Side-chain swaps in a minibinder for a Nocardia recombinase

The target was a resolvase/invertase-type recombinase catalytic domain-containing protein from Nocardia.

Target sequence: MTRPYMAPRPLGSSLPKAVGYLRLELSGSAWEREELALLELAGQHRYDLVKTLRIGPQVWEPVSRLLIVVRRMGAEAVVTPTLDHVGAPEEVQRVCHLIVGSPGLILPRLNSFGGGR

Starting binder: GGEERYRRILERYKRRFAEKKARGERLTEEDLRELARELAEVAVEYELDPREVYADAGYESFDEDGIGPMTPEYERIFKEAFLEALEEARRRQ

Modelled complex:
């Protein structure tokens, strides 16, 4: 066992899920503070933050990685510190809501008929 | 279809890697290259989005609950191998 086990809770399953997202090259030494802030941000918007993805600079197509996690976890929102972490927010918005800590923004999920490749 | 083929490949490698971990062995660069090649071939054959195949395979195979977390070194090797294999697979089409 290399990490703590978190027991499932029935009441926790009633809240919609969110995934946290950090690009470590942007967070720098602040990444721990930012991760805690994402937990608070998700809670403020009544989301269960089920995972925070901390992406290093070596990862190819990091938003694609994020959206795989979002789909796998059944998340309805992504929480991130600033828009710079996601780049083009529309890519996230095609899949789920995007909640940004600074400036405080909620970018809602877009219409779901596909427009891109 | 292609997602089923992808799943079978991934499960086979996850089992192989778990067996190596149980023996105290580490993944080798060749292990990563073999997986990357098979996934790239499936992505081309079934016209799957290579960004999604790469992202999903890395998370499923090397996440905390699998064989172990992907280190920066392993991620770099896997990325380079996947992109190279993707180009090779496209040329053979």
């Amino acid at each position: 066992m290399t990490r703590p086990y978190m027991a499932p809770r029935p009441l926790g399953s009633s809240l919609p899920k969110a995934v946290g997202y950090l690009r470590l090259e942007l967070s720098g030494s602040a990444w721990e503070r930012e991760e805690l802030a994402l937990l608070e941000l998700a809670g403020q918007h009544r989301y269960d933050l089920v995972k925070t993805l901390r992406i290093g600079p070596q990862v190819w197509e990091p938003v694609s990685r994020l959206l795989i996690v979002v789909r796998r976890m059944g998340a309805e929102a992504v929480v991130t510190p600033t828009l710079d972490h996601v780049g083009a927010p529309e890519e996230v918005q095609r899949v789920c809501h995007l909640i940004v800590g600074s400036p405080g923004l909620i970018l809602p999920r877009l219409n779901s008929f596909g427009g891109g490749r | 279809g292609g997602e089923e083929r992808y799943r079978r490949i991934l499960e086979r490698y996850k089992r192989r890697f778990a067996e190596k971990k149980a023996r105290g062995e580490r993944l080798t660069e060749e292990d990563l290259r073999e997986l990357a090649r098979e996934l790239a071939e499936v992505a081309v054959e079934y016209e799957l989005d290579p960004r999604e195949v790469y992202a999903d395979a890395g998370y499923e195979s090397f996440d905390e609950d699998g064989i172990g977390p992907m280190t920066p070194e392993y991620e770099r090797i896997f990325k380079e191998a996947f992109l190279e294999a993707l180009e090779e697979a496209r040329r053979r089409q």

None of these binders was made or assayed, so every structure and binding effect is a prediction.

The binder carrying Leu83Arg underperformed the starting design in predicted binding. Leu83, on the binder's fourth helix, had rested against Trp60 in a target loop, and the mutant could not be placed reliably on the target. A charged side chain was probably a poor substitute for leucine beside that aromatic ring. The starting design remained the incumbent, the best so far.

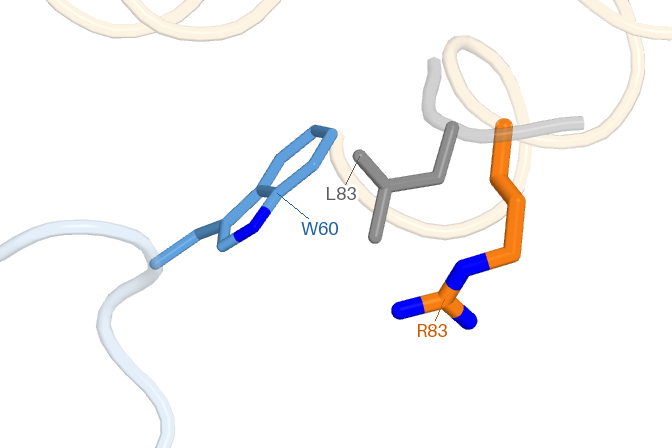
Leu83Arg beside target Trp60, with the old side chain gray, the new one orange and the target blue. Each close-up shows one of several predicted models, with close polar atoms joined by dashes; the text goes by what most predictions agree on, which may be fewer bonds.

The complex with the Glu64Asp + Glu75Gln mutant was predicted to be less tight than the incumbent's. Binder loop residue Glu64 had no lasting contact, whereas Glu75, on helix 4, lay against target Gln58 and Val59 and formed a salt bridge with target Arg65. No dependable pose emerged. Losing that charge was the likelier cause, although the swaps were not separated.

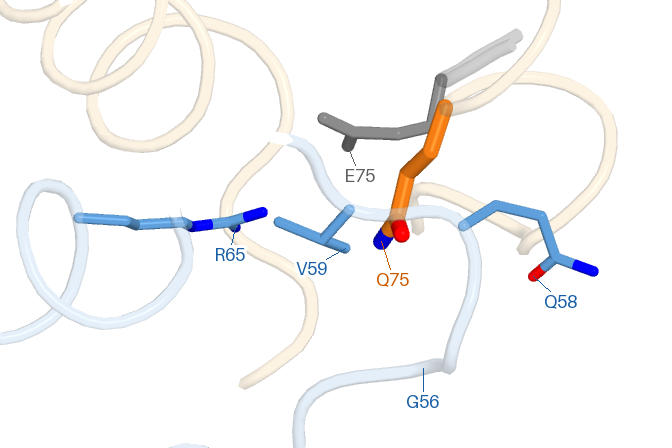
Glu75Gln with target Gln58, Val59 and Arg65.

With Gly58Ala, modelled binding rose, and this mutant became the incumbent. Gly58, on binder helix 3, had made no steady contact, and the new methyl group just grazed target Arg65. Binder Ala55 lost its backbone hydrogen bond to Arg65, and binder Asp63 its salt bridge to target Lys51, so contacts hardly explained the gain. Alanine may have steadied the helix, as it often does in place of glycine.

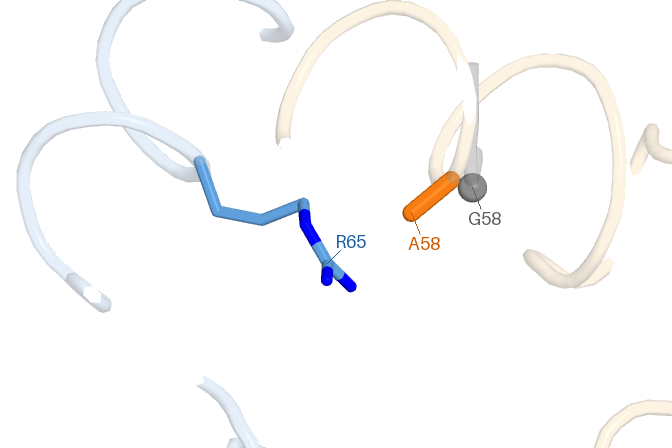
Gly58Ala beside target Arg65.

Arg7Leu + Arg51Lys + Glu75Ser hurt predicted binding badly. The first swap removed a helix 1 charge lying unfavorably near target Arg72. However, binder Arg51 on helix 3 had leaned on target Trp60 and Glu61, and serine at 75 could not keep the salt bridge to Arg65. Those changes may have outweighed any relief, as the binding mode became uncertain.

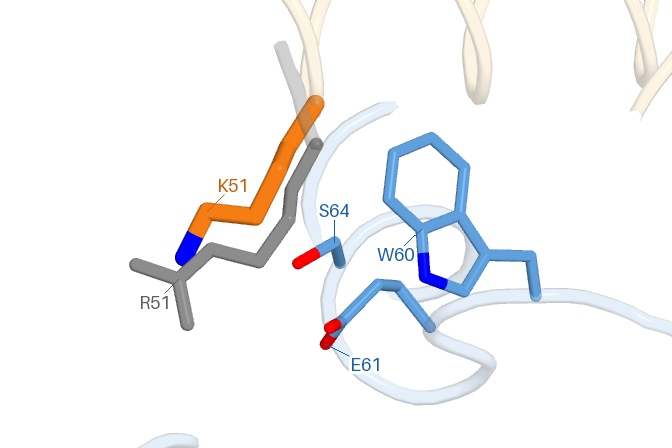
Arg51Lys with target Trp60, Glu61 and Ser64.

The binder carrying Phe82Ile fell far below the incumbent in computed binding. Phe82, on helix 4, had pressed against target Trp60, and the mutant found no convincing pose. In this particular background, the smaller, branched isoleucine apparently could not stand in for the ring.

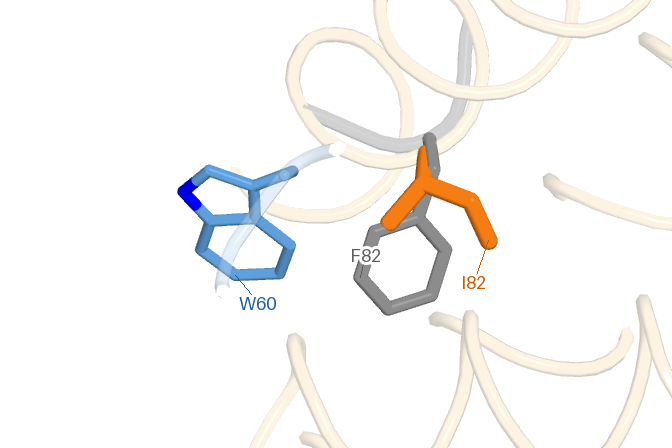
Phe82Ile beside target Trp60, with the mutant overlaid on the earlier pose.

The Glu52Asp + Glu60Asp complex was predicted to be much weaker than the incumbent's. On binder helix 3, Glu52 had only brushed target Ile68, while Glu60 lay against target Arg72 and paired with its charge. The mutant's placement was unresolved. Both swaps kept the charge but removed a methylene, so reach or helix stability may have suffered.

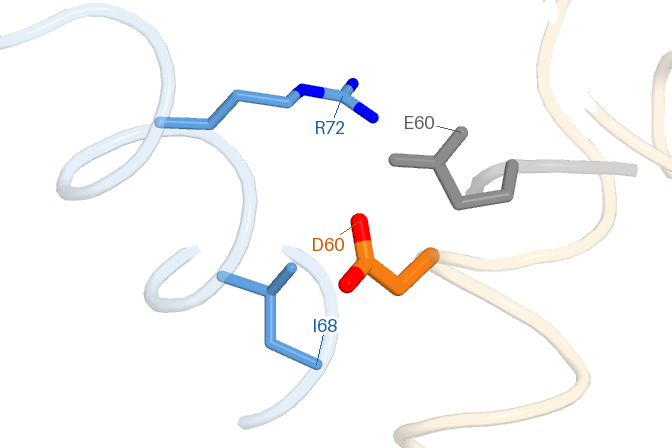
Glu60Asp with target Ile68 and Arg72.

With Glu52Asn + Lys79Arg, modelled binding dropped sharply. Besides altering the light contact with target Ile68, this replaced a helix 4 lysine that had lain against target Trp60. Arginine can also sit well on tryptophan, so the old contacts did little to explain why no reliable pose remained.

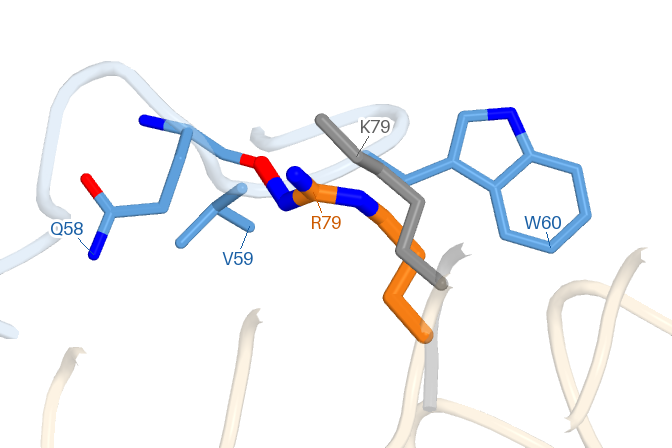
Lys79Arg with target Gln58, Val59 and Trp60.

Tyr6Leu + Tyr54Val + Ser61Leu helped predicted binding greatly, and all three swaps entered the incumbent. Binder positions 6 and 61 had no steady target contact before or after, while valine at 54, on helix 3, kept the tyrosine's contact with target Trp60. Binder Pro50 now met Trp60, Ala55 met target Ile68, and Ala58 settled against target Arg65. The repulsion between binder Arg7 and target Arg72 also disappeared. The smaller valine may have let helix 3 seat more closely, but no swap could be credited alone.

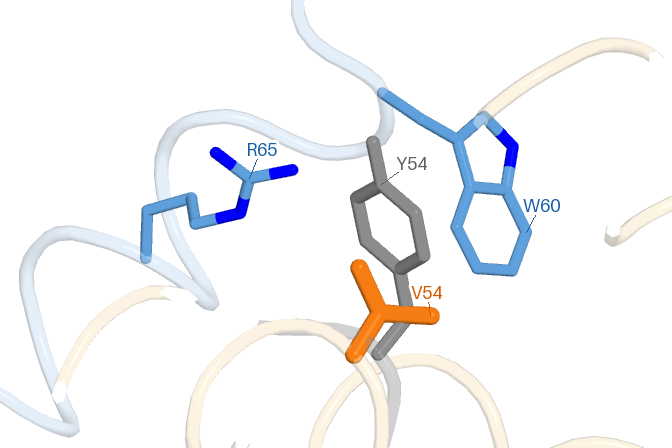
Tyr54Val with target Trp60 and Arg65.

The binder carrying Ala58Val + Tyr59His did far worse than the incumbent in predicted binding. Binder Ala58 had fitted against target Arg65, and Tyr59 had covered Ile68, Val69 and Arg72 on the same target helix. No trustworthy complex was obtained. Valine may have crowded the first site, or the smaller, more polar histidine may have covered the second poorly.

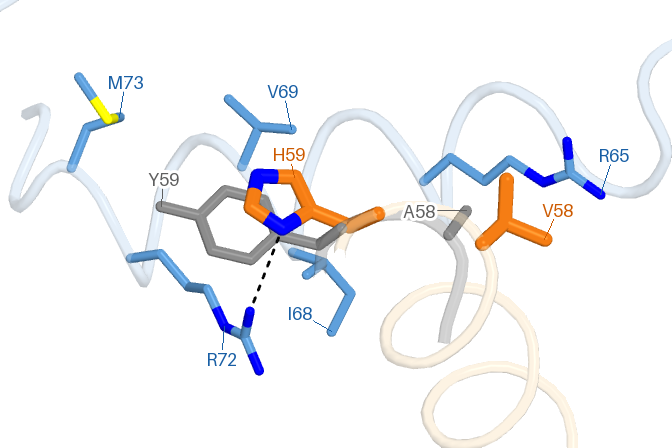
Ala58Val + Tyr59His with target Arg65, Ile68, Val69 and Arg72.

The Arg51Met + Ala55Leu + Glu75His complex was computed to be far less tight than the incumbent's, and its geometry was uncertain. Methionine removed the binder's positive charge beside target Trp60 and Glu61. Leucine added bulk where alanine had nestled against target Arg65 and Ile68, and histidine withdrew the acid paired with Arg65. Any of these could have been responsible.

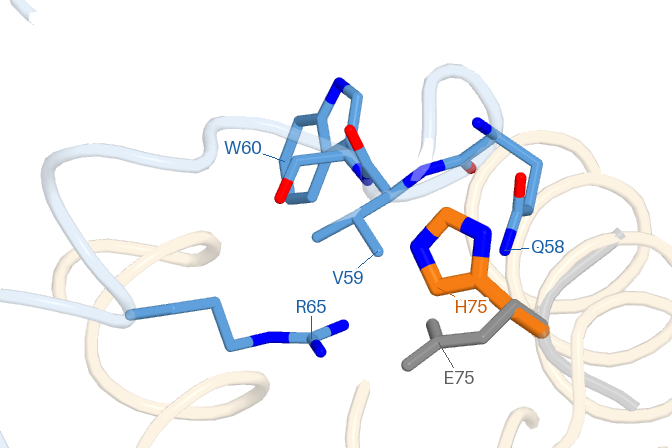
Glu75His with target Gln58, Val59, Trp60 and Arg65, overlaid on the earlier pose.

With Glu29Pro + Phe82Ile, modelled binding rose substantially, and both swaps were carried into the incumbent. Position 29, on binder helix 2, made no steady contact as either residue. Ile82 kept the contact with target Trp60, and binder Leu86, one turn along, now reached that ring too. Phe82Ile had earlier been very costly alone, so the difference presumably came from Pro29, the three swaps adopted in between, or both. A swap's effect could depend on the surrounding sequence.

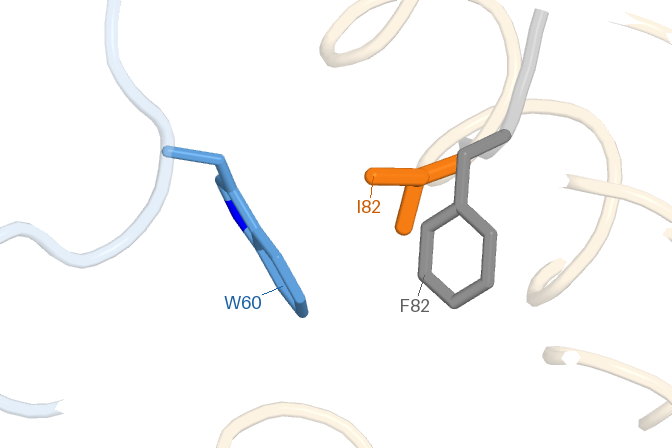
Phe82Ile beside target Trp60.

Ala58Val + Glu75Tyr was very harmful to predicted binding. Both binder positions had faced target Arg65, one with a snug methyl group and the other with a complementary charge. With a branched side chain and a neutral ring there, the model gave no clear pose, perhaps through crowding and the loss of the ion pair.

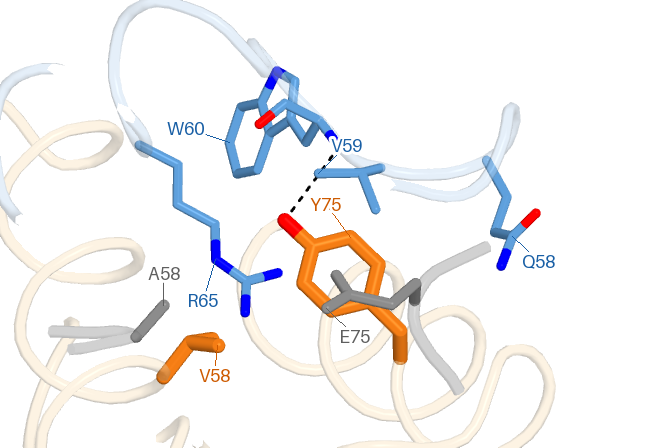
Ala58Val + Glu75Tyr with target Gln58, Val59, Trp60 and Arg65.

The binder carrying Tyr59Gln + Glu75Asp trailed the incumbent by a wide margin in computed binding, with no settled orientation. Glutamine offered less nonpolar surface to target Ile68 and Val69, and aspartate may have been too short for target Arg65. Keeping the charge at 75 was not enough in this pairing.

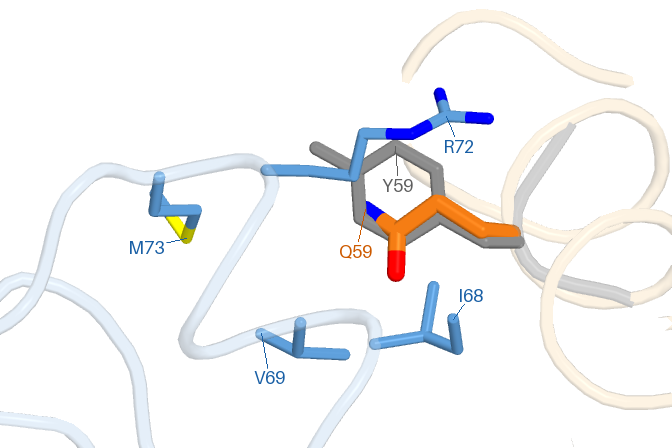
Tyr59Gln with target Ile68, Val69 and Arg72, overlaid on the earlier pose.

The Ala55Ser + Tyr59Val + Glu60Gln complex was predicted to be looser than the incumbent's. Binder Ser55 kept contact with target Ser64 and hydrogen-bonded to the backbone of Arg65, but gave up Ile68. Val59 touched target Arg65, Ile68 and Val69 without reaching Arg72, and Gln60 lay on Arg72 with no salt bridge. Binder Arg51 also left target Trp60. The new hydrogen bond seemingly did not repay these losses.

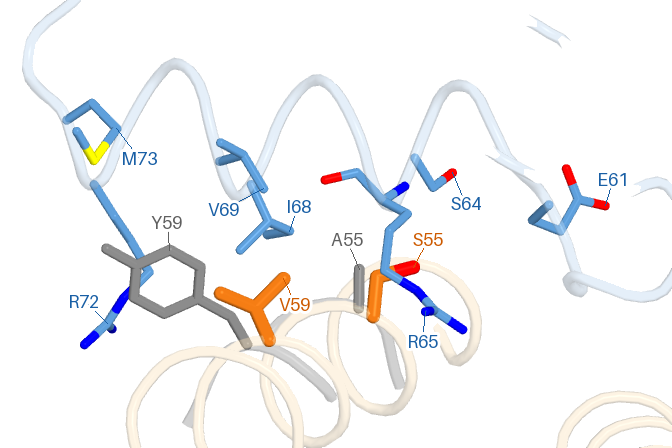
Ala55Ser + Tyr59Val with target Ser64, Arg65, Ile68, Val69 and Arg72.

With Ala58Pro + Glu75Met, modelled binding fell steeply and no credible pose was found. Proline lacks the backbone amide hydrogen that a helix needs and may have distorted binder helix 3 beside target Arg65. Methionine roughly kept glutamate's length but could not pair with that arginine's charge.

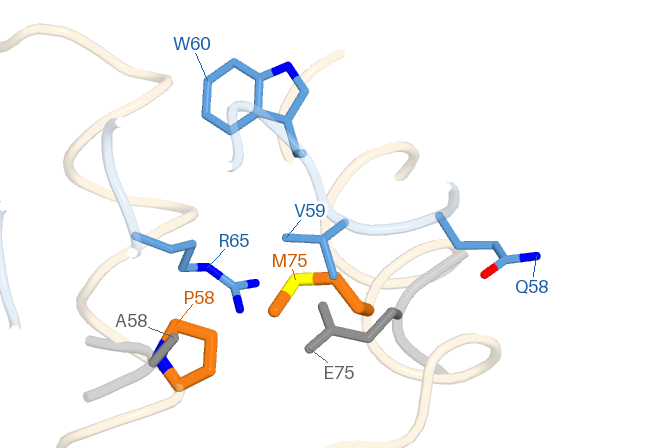
Ala58Pro + Glu75Met with target Gln58, Val59, Trp60 and Arg65, overlaid on the earlier pose.

Glu52Met + Phe78Tyr hurt predicted binding. Binder Met52 packed against target Ser64 and Ile68, where glutamate had only skimmed Ile68, and binder Asp56 gained contact with Ile68 as well. Position 78, on helix 4, grazed target Arg65 with either ring. The added contacts left the decline unexplained.

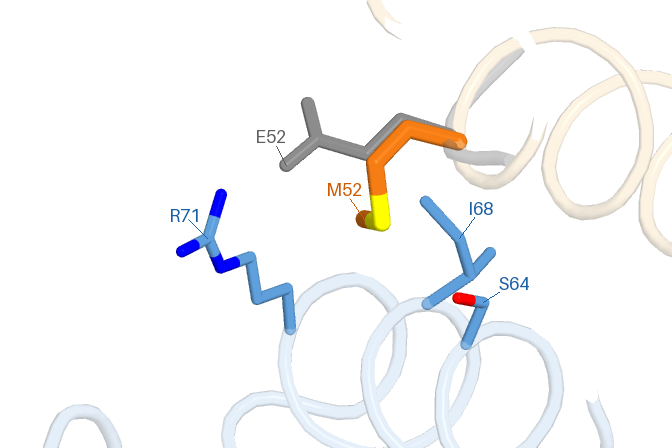
Glu52Met with target Ser64, Ile68 and Arg71.

The binder carrying Glu52Asp + Arg76Pro underperformed the incumbent in computed binding. Position 52 traded a faint contact with target Ile68 for one with Ser64, while binder Asp56 picked up Ile68. Pro76 touched target Gln58, as the arginine had. With so little contact lost, the cost may have come from placing two poor helix formers in helices.

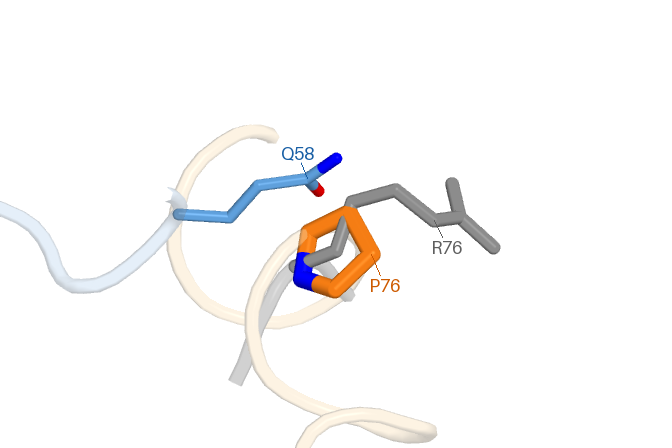
Arg76Pro beside target Gln58.

The Val54Trp + Ala58Asp complex was predicted to be far weaker than the incumbent's, and could not be modelled with confidence. Tryptophan put a large ring where binder Val54 had fitted against target Trp60. Aspartate offered a charge to target Arg65, but possibly in a space too tight for it.

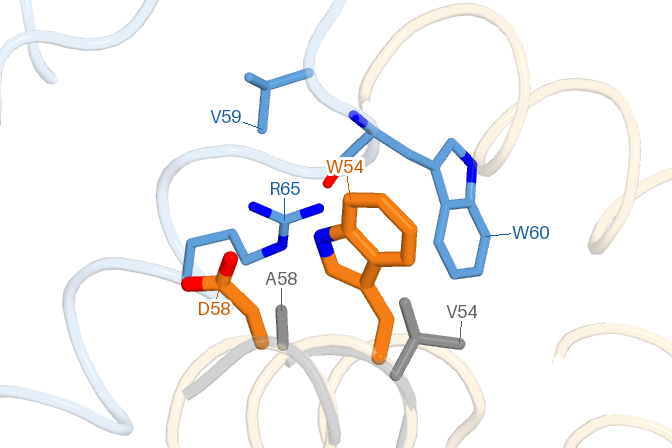
Val54Trp + Ala58Asp with target Val59, Trp60 and Arg65, overlaid on the earlier pose.

The best design overall therefore carried Tyr6Leu + Glu29Pro + Tyr54Val + Gly58Ala + Ser61Leu + Phe82Ile. It had a confidently modelled interface and far better predicted binding than the start.

Final binder: GGEERLRRILERYKRRFAEKKARGERLTPEDLRELARELAEVAVEYELDPREVVADAAYELFDEDGIGPMTPEYERIFKEAILEALEEARRRQ

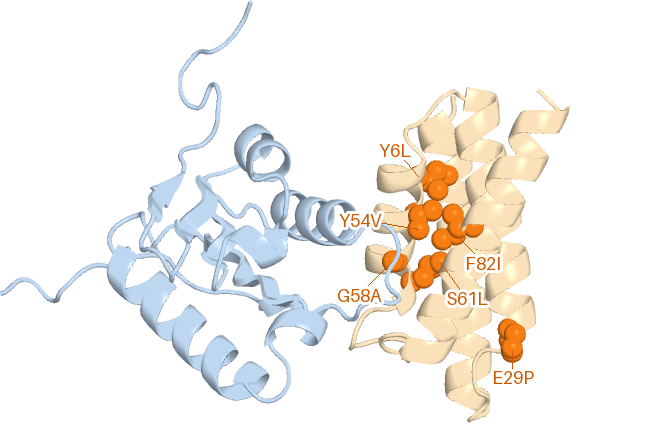
The final complex, with the target pale blue, the binder pale orange and side chains changed from the start as orange spheres.

The predictions favored surrounding target Trp60 with the binder's aliphatic Val54, Ile82, Leu83 and Leu86, together with the long side chains of Arg51 and Lys79. Arg51 also formed a salt bridge with target Glu91. Against the target helix, they favored small alanines at binder positions 55 and 58 beside Arg65, and a broad tyrosine at 59 across Ile68, Val69 and Arg72. The target's arginines were met by binder acids, Glu75 for Arg65, and Asp56 and Glu60 for Arg72.

The predictions argued against arginine at binder position 83, anything larger than alanine at 55 or 58, smaller residues at 59, and shortening or neutralizing Glu60 or Glu75. Apart from position 83, these warnings came from combined swaps and were less certain for any single residue. Overall, the modelled target preferred close nonpolar packing flanked by complementary charges, and extra contacts alone did not ensure a gain.